The binder covers a mostly β-strand surface on the RCK C-terminal domain of MG323, an uncharacterized protein from Mycoplasma genitalium. Hydrophobic side chains lie across this surface, with charged and polar groups among them.

Target sequence: HGLENEIINLGNEIIFIRSAVNNKAFFNKRLEEINFRQNTDANIISIMRSNKTVVFPLGPNTEIQPGDIITAVCQQKSLNKYLNYINP

Starting binder, a helical miniprotein: MNILEEIKKEVTEAVKEKIRIGGYFDPDLYKERIKKAPEEEKEKLKKEAEEKKKKVQEFAEKIGDEYVESLQ

This is the structural model for those sequences.
Amino acid sequence: HGLENEIINLGNEIIFIRSAVNNKAFFNKRLEEINFRQNTDANIISIMRSNKTVVFPLGPNTEIQPGDIITAVCQQKSLNKYLNYINP
Amino acid sequence: MNILEEIKKEVTEAVKEKIRIGGYFDPDLYKERIKKAPEEEKEKLKKEAEEKKKKVQEFAEKIGDEYVESLQ
Repeated sequence: HGLENEIINLGNEIIFIRSAVNNKAFFNKRLEEINFRQNTDANIISIMRSNKTVVFPLGPNTEIQPGDIITAVCQQKSLNKYLNYINP
Repeated sequence: MNILEEIKKEVTEAVKEKIRIGGYFDPDLYKERIKKAPEEEKEKLKKEAEEKKKKVQEFAEKIGDEYVESLQ
């Protein structure tokens, strides 16, 4: 089964998303620089590195790295905006 | 309770708090919504709140489990 986007819907509007990061513009950028919430209305909760290290809690200086899988929460209406930003 | 279970519990609660602060699910606001709702809608809203609470808990526990696994 595909694990790059795992979605759990809470009924009428809240979803939890796990996604591989494929937008190369994010690599080695700090969360503060990519403005994820502003561009997607989603909130990143944690990051799993390729070596399986889990980063939590996240801060503005936390960097996105190649091989990262992010875990986020968003409203259903923001799903396409989220997907287009993380995997253009 | 051992140290790893304590860590999992702390991470789980921190994730739930981030979801609450982020505006995605606040149990207290849901309780107020139920209190103000017409009587015929209260049971539906209670079931919705419990389903969301359960799924938020399961999600937060999954992150807690992953965090603890990453320490080993």

All structures and binding changes here are computed, not measured. Each step changes the incumbent, the best design so far.

## Step 1: positions 63 and 67

Q: In the binder's third helix, Ile63 rests on target Ile45, and Tyr67 on target Val54 and Phe56. Is predicted binding gained or reduced with Ile63 to Phe and Tyr67 to His?

A: Reduced. Phe63 adds target Phe56 and Thr71, but His67 loses Val54, and binder Val15, Gly22 and Phe59 also give up contacts. The new ring may crowd its neighbours, though either change could be responsible.

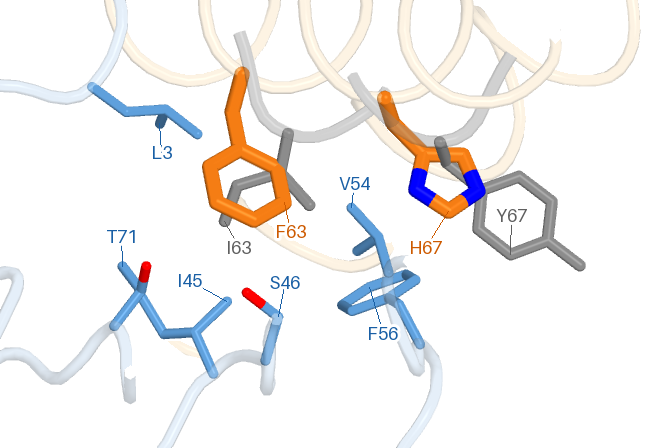
Ile63 to Phe and Tyr67 to His near target Ile45, Val54 and Phe56, with old side chains gray, new ones orange and target residues blue. Dashes in these pictures mark polar contacts in a single prediction; the discussion ignores those that don't recur across predictions.

## Step 2: position 18

Q: Binder Lys18, in the first helix, lies against target Ile45. Does Lys18 to Gln improve predicted binding?

A: Yes, and this variant becomes the incumbent. Gln18 settles against target Phe56. A neutral side chain probably suits this hydrophobic patch better than a charge.

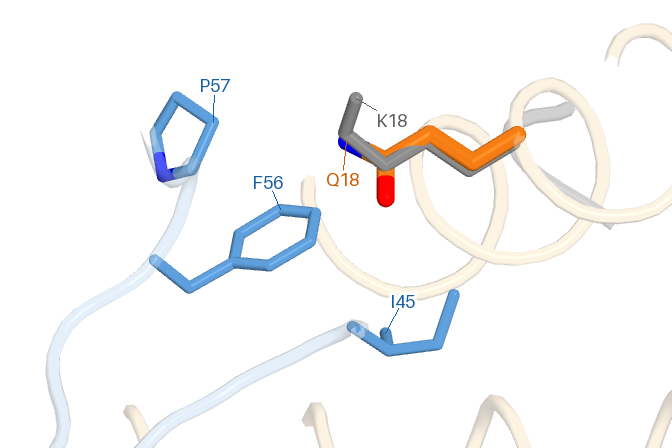
Lys18 to Gln, with target Ile45 and Phe56.

## Step 3: position 59

Q: Binder Phe59, in the third helix, meets target Phe16, Ile45 and Thr71. Does Phe59 to Gln strengthen the modelled hold?

A: No, it gets much weaker. The binder docks differently, with Gln59 only grazing target Ile8 and Asn9. In this sequence, the ring apparently helps fix the pose.

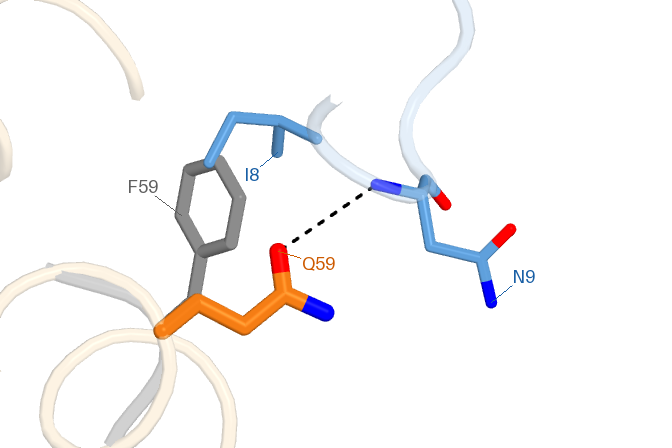
Phe59 to Gln near target Ile8 and Asn9, with the old binder laid onto the new pose.

## Step 4: position 18

Q: Binder Gln18 leans on target Phe56. Can Gln18 to Thr out-bind the incumbent in the model?

A: No, it falls far short. Thr18 only brushes target Asn43, Ile45 and Phe56. Threonine is probably too short, and its branching is less comfortable in a helix.

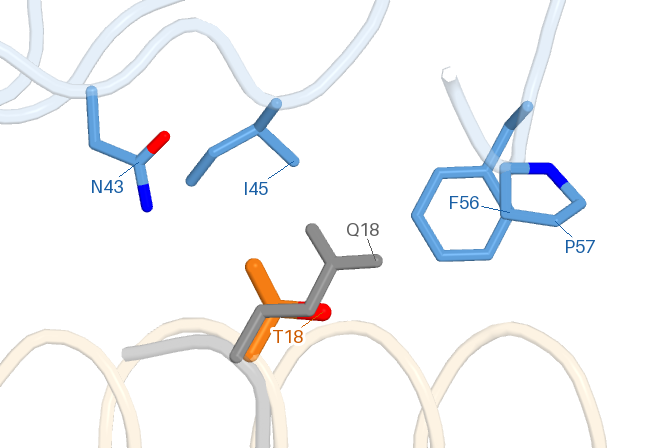
Gln18 to Thr, with target Asn43, Ile45 and Phe56.

## Step 5: position 62

Q: Binder Lys62, in the third helix, sits near the like charge of target Arg18. Is predicted binding gained or reduced with Lys62 to Arg?

A: Neither; it is about the same, so Lys62 stays. Arg62 forms a salt bridge with target Glu6 but remains near Arg18, whose repulsion may limit the benefit.

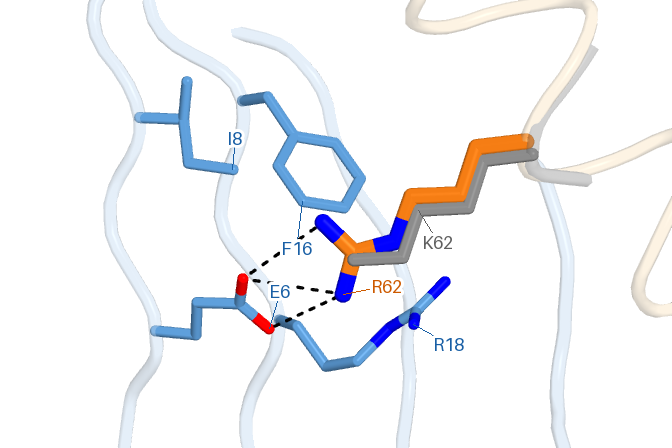
Lys62 to Arg, with target Glu6 and Arg18.

## Step 6: positions 24, 66 and 70

Q: Binder Tyr24, in a loop, nestles against target Ile14, Arg37, Asn43, Val73 and Cys74, and hydrogen-bonds to the backbone of Asp41 and Asn43. In the third helix, Glu66 pairs with target Arg18 and touches Met48, while Ser70 meets Thr53 and Val54. Do Tyr24 to Arg, Glu66 to Met and Ser70 to Gln improve predicted binding?

A: No, this is a regression. In a different pose, Arg24 touches target Asn12 and pairs with Glu13, Met66 meets Leu10, and Gln70 skims Ile8 and Phe16. Losing the tyrosine's fit and the Arg18 salt bridge together plausibly unseats the binder.

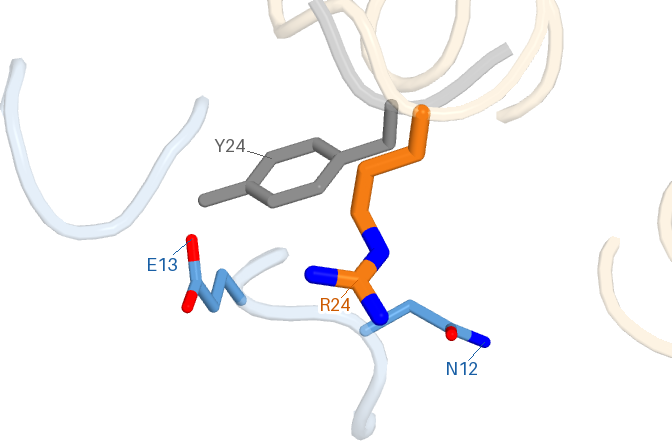
Tyr24 to Arg near target Asn12 and Glu13, with the old binder laid onto the new pose.

## Step 7: position 52

Q: Binder Lys52, in the third helix, forms a salt bridge with target Glu13. Does Lys52 to Met strengthen the modelled hold?

A: No, it stays roughly where it was, and Lys52 is kept. Met52 lies along target Gly11, Asn12 and Ile14, packing that seems to just repay the lost salt bridge.

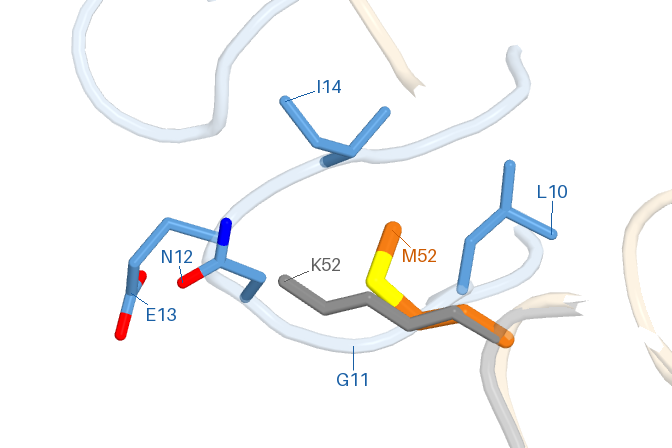
Lys52 to Met, with target Gly11, Asn12, Glu13 and Ile14.

## Step 8: position 66

Q: Binder Glu66 pairs with target Arg18 and rests on Met48. Can Glu66 to Arg out-bind the incumbent in the model?

A: No, it falls far short. The binder cannot be placed reliably, so new contacts are unknown. Reversing the charge likely turns attraction to Arg18 into repulsion.

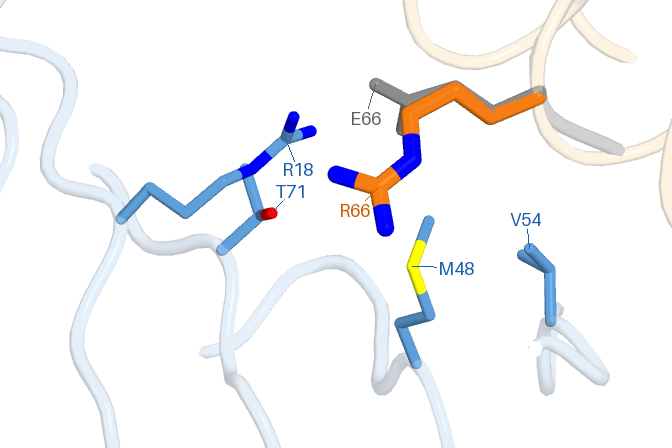
Glu66 to Arg near target Arg18 and Met48, with the variant laid onto the earlier design's pose.

## Step 9: positions 14, 18 and 19

Q: In the binder's first helix, Ala14 and Gln18 touch target Phe56, and Ile19 touches Phe16. Is predicted binding gained or reduced with Ala14 to Gly, Gln18 to Asn and Ile19 to Leu?

A: Reduced. Leu19 adds target Val73, but Gly14 and Asn18 hardly reach Phe56. Binder Tyr24 trades its hydrogen bonds to the Asp41 and Asn43 backbone for one to Val73. Shortening position 18 may hurt again, though it is not isolated here.

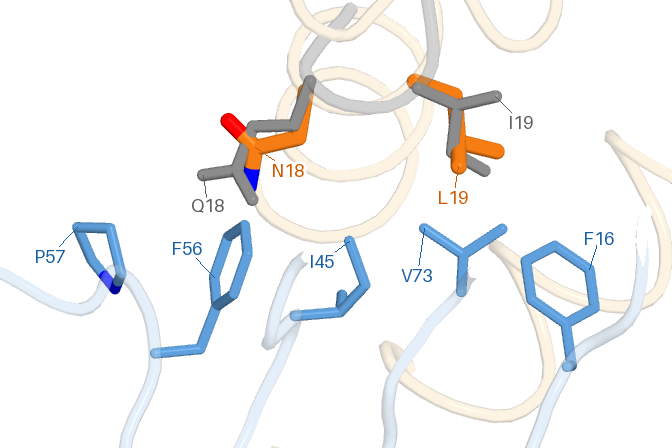
Gln18 to Asn and Ile19 to Leu, with target Phe16, Phe56 and Val73.

## Step 10: positions 63 and 66

Q: Binder Ile63 contacts target Ile45, while Glu66 pairs with Arg18 and touches Met48. Do Ile63 to Gln and Glu66 to Tyr improve predicted binding?

A: No, they set it back. Gln63 scarcely meets target Ser46 and Thr71. Tyr66 lies against Arg18 and Met48 and hydrogen-bonds to Arg18. The cost could come from the lost charge pair, the lost hydrophobic packing, or both.

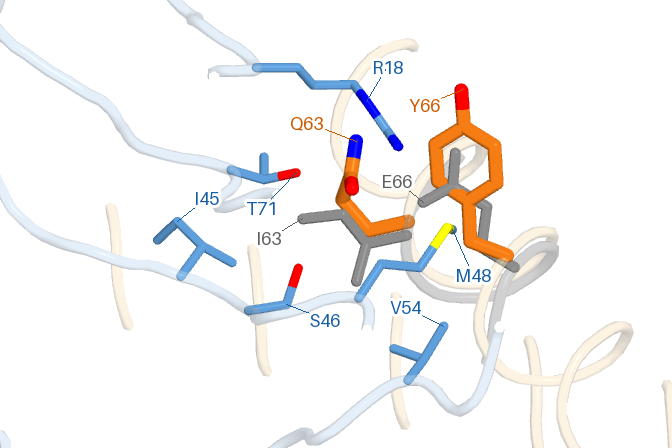
Ile63 to Gln and Glu66 to Tyr, with target Arg18, Ile45 and Met48.

## Step 11: position 67

Q: Binder Tyr67 covers target Val54 and Phe56. Does Tyr67 to Trp strengthen the modelled hold?

A: No, it gets much weaker, and no trustworthy arrangement of the complex emerges. Tryptophan may be too bulky here.

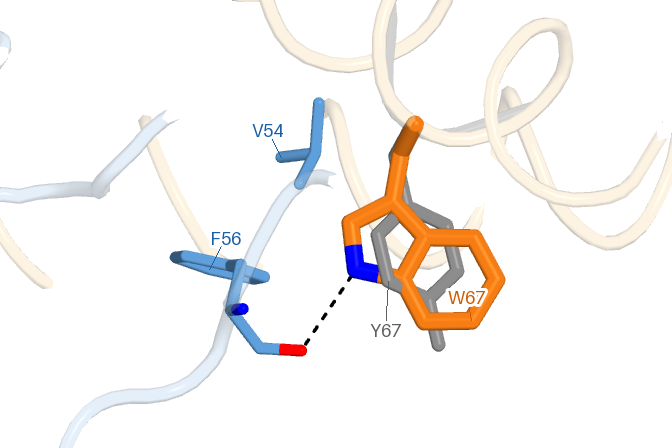
Tyr67 to Trp, with target Val54 and Phe56.

## Step 12: position 67

Q: With binder Tyr67 still on target Val54 and Phe56, can Tyr67 to Val out-bind the incumbent in the model?

A: No, it roughly ties, so Tyr67 stays. Val67 keeps Phe56 but loses Val54, and binder Ile63 leaves Ile45. A small hydrophobic group apparently suffices.

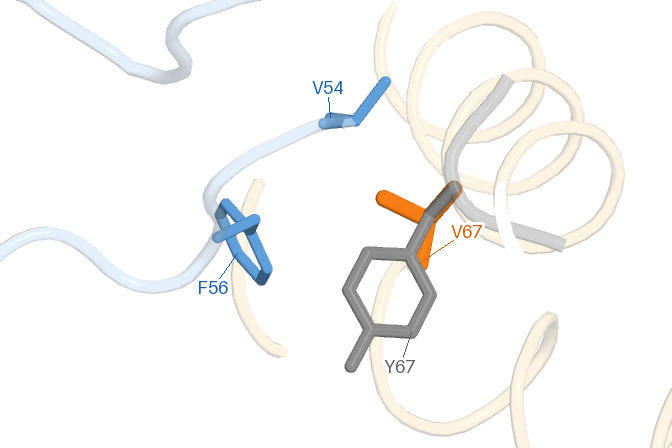
Tyr67 to Val, with target Val54 and Phe56.

## Step 13: positions 24, 52 and 67

Q: Binder Tyr24 hydrogen-bonds to the target backbone beside Ile14, Val73 and Cys74, Lys52 pairs with Glu13, and Tyr67 covers Val54 and Phe56. Is predicted binding gained or reduced with Tyr24 to His, Lys52 to Val and Tyr67 to Met?

A: Greatly reduced. His24 keeps only target Val73 and Cys74, without hydrogen bonds, and Val52 meets only Gly11. Met67 preserves the old contacts, though binder Ile63 leaves Ile45. Histidine's shorter reach is a likely cause, but is not tested alone.

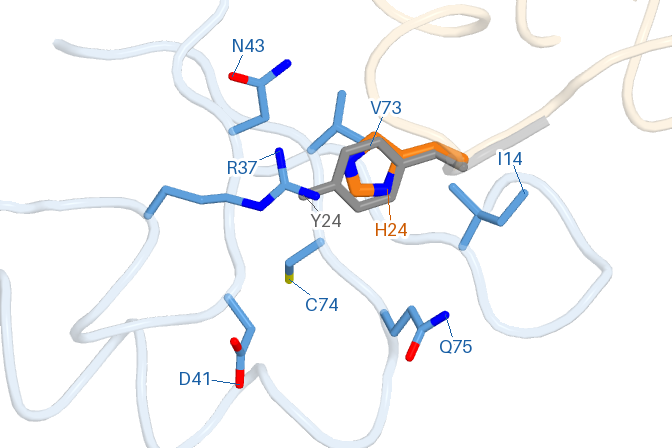
Tyr24 to His, with target Asp41, Asn43, Val73 and Cys74.

## Step 14: positions 14, 52 and 62

Q: Binder Ala14 touches target Phe56, Lys52 pairs with Glu13, and Lys62 lies near Arg18. Do Ala14 to Gly, Lys52 to Met and Lys62 to Arg improve predicted binding?

A: Yes, and all three enter the incumbent. Met52 spans target Leu10, Gly11, Asn12 and Ile14, and Arg62 pairs with Glu6 while still near Arg18. Gly14 only grazes Phe56, binder Tyr24 loses its hydrogen bond to Asn43, and Ile63 leaves Ile45. Met52 and Arg62 each tied alone, so small benefits may add up, or Gly14 may let the binder settle differently.

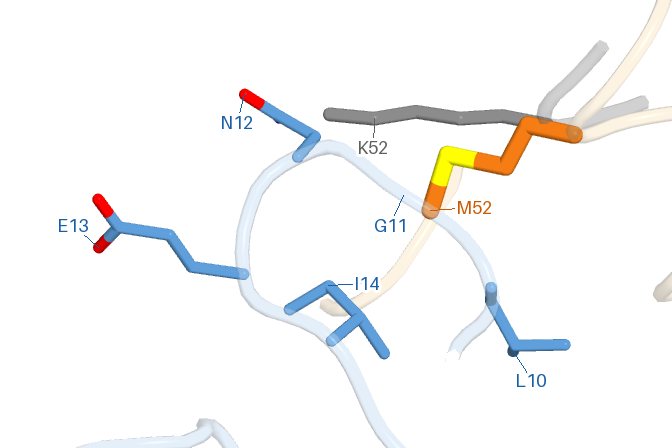
Lys52 to Met, with target Leu10, Gly11, Asn12 and Ile14.

## Step 15: positions 24 and 59

Q: Binder Tyr24 contacts target Ile14, Asn43, Val73 and Cys74 and hydrogen-bonds to the Asp41 backbone, while Phe59 rests on Phe16 and Thr71. Do Tyr24 to Arg and Phe59 to Gly strengthen the modelled hold?

A: No, it gets much weaker. Arg24 keeps Val73 and the hydrogen bond and forms a salt bridge with Asp41, but approaches the positive target Arg37. Gly59 hardly touches Phe16, and nearby packing rearranges. One new charge pair probably cannot replace both rings.

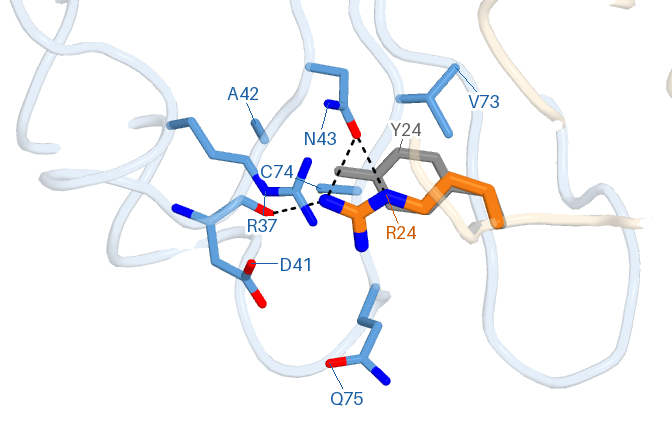
Tyr24 to Arg, with target Arg37, Asp41 and Val73.

## Step 16: positions 30 and 59

Q: Binder Tyr30, in the second helix, brushes target Asn12, and Phe59 rests on Phe16 and Thr71. Can Tyr30 to Glu with Phe59 to Gln out-bind the incumbent in the model?

A: Yes, it can, and both are kept. Glu30 makes no lasting target contact, Gln59 lies against target Ile8 and Phe16, and binder Ile63 gains Phe16. The same glutamine fared far worse in step 3, so its effect seems to depend on the surrounding sequence. The contacts do not reveal which change brings the gain.

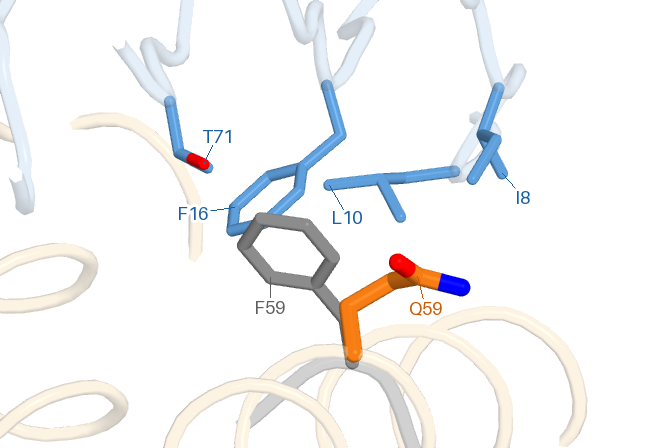
Phe59 to Gln, with target Ile8, Phe16 and Thr71.

## What the target wants

The best design carries Gly14, Gln18, Glu30, Met52, Gln59 and Arg62. It has a confidently modelled interface and is predicted to bind far better than the start.

Its sequence: MNILEEIKKEVTEGVKEQIRIGGYFDPDLEKERIKKAPEEEKEKLKKEAEEMKKKVQEQAERIGDEYVESLQ

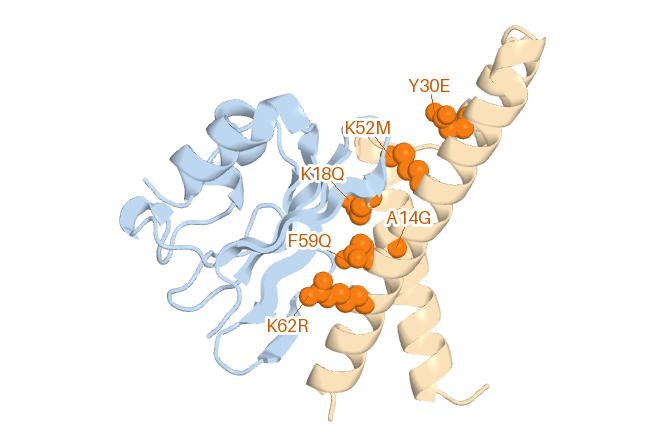
The final complex, target pale blue and binder pale orange, with side chains that differ from the start as orange spheres.

The predictions favor covering target Phe56 and its neighbours with binder Val11, Val15, a long neutral Gln18, and tyrosine or valine at 67. Binder Ile19 and Ile63 provide hydrophobic cover for target Phe16. Position 59 takes phenylalanine there, or glutamine in the final background.

They also favor tyrosine at binder position 24, combining packing with a hydrogen bond to the target backbone, though it was replaced only alongside other changes. Binder Glu66 supplies the negative charge facing target Arg18. Binder Met52 along target Leu10 to Ile14, and Arg62 beside target Glu6, bring a predicted gain only as part of a group.

On the binder, the predictions argue against a short side chain at 18, a positive charge at 66, tryptophan at 67, and giving up the tyrosine at 24.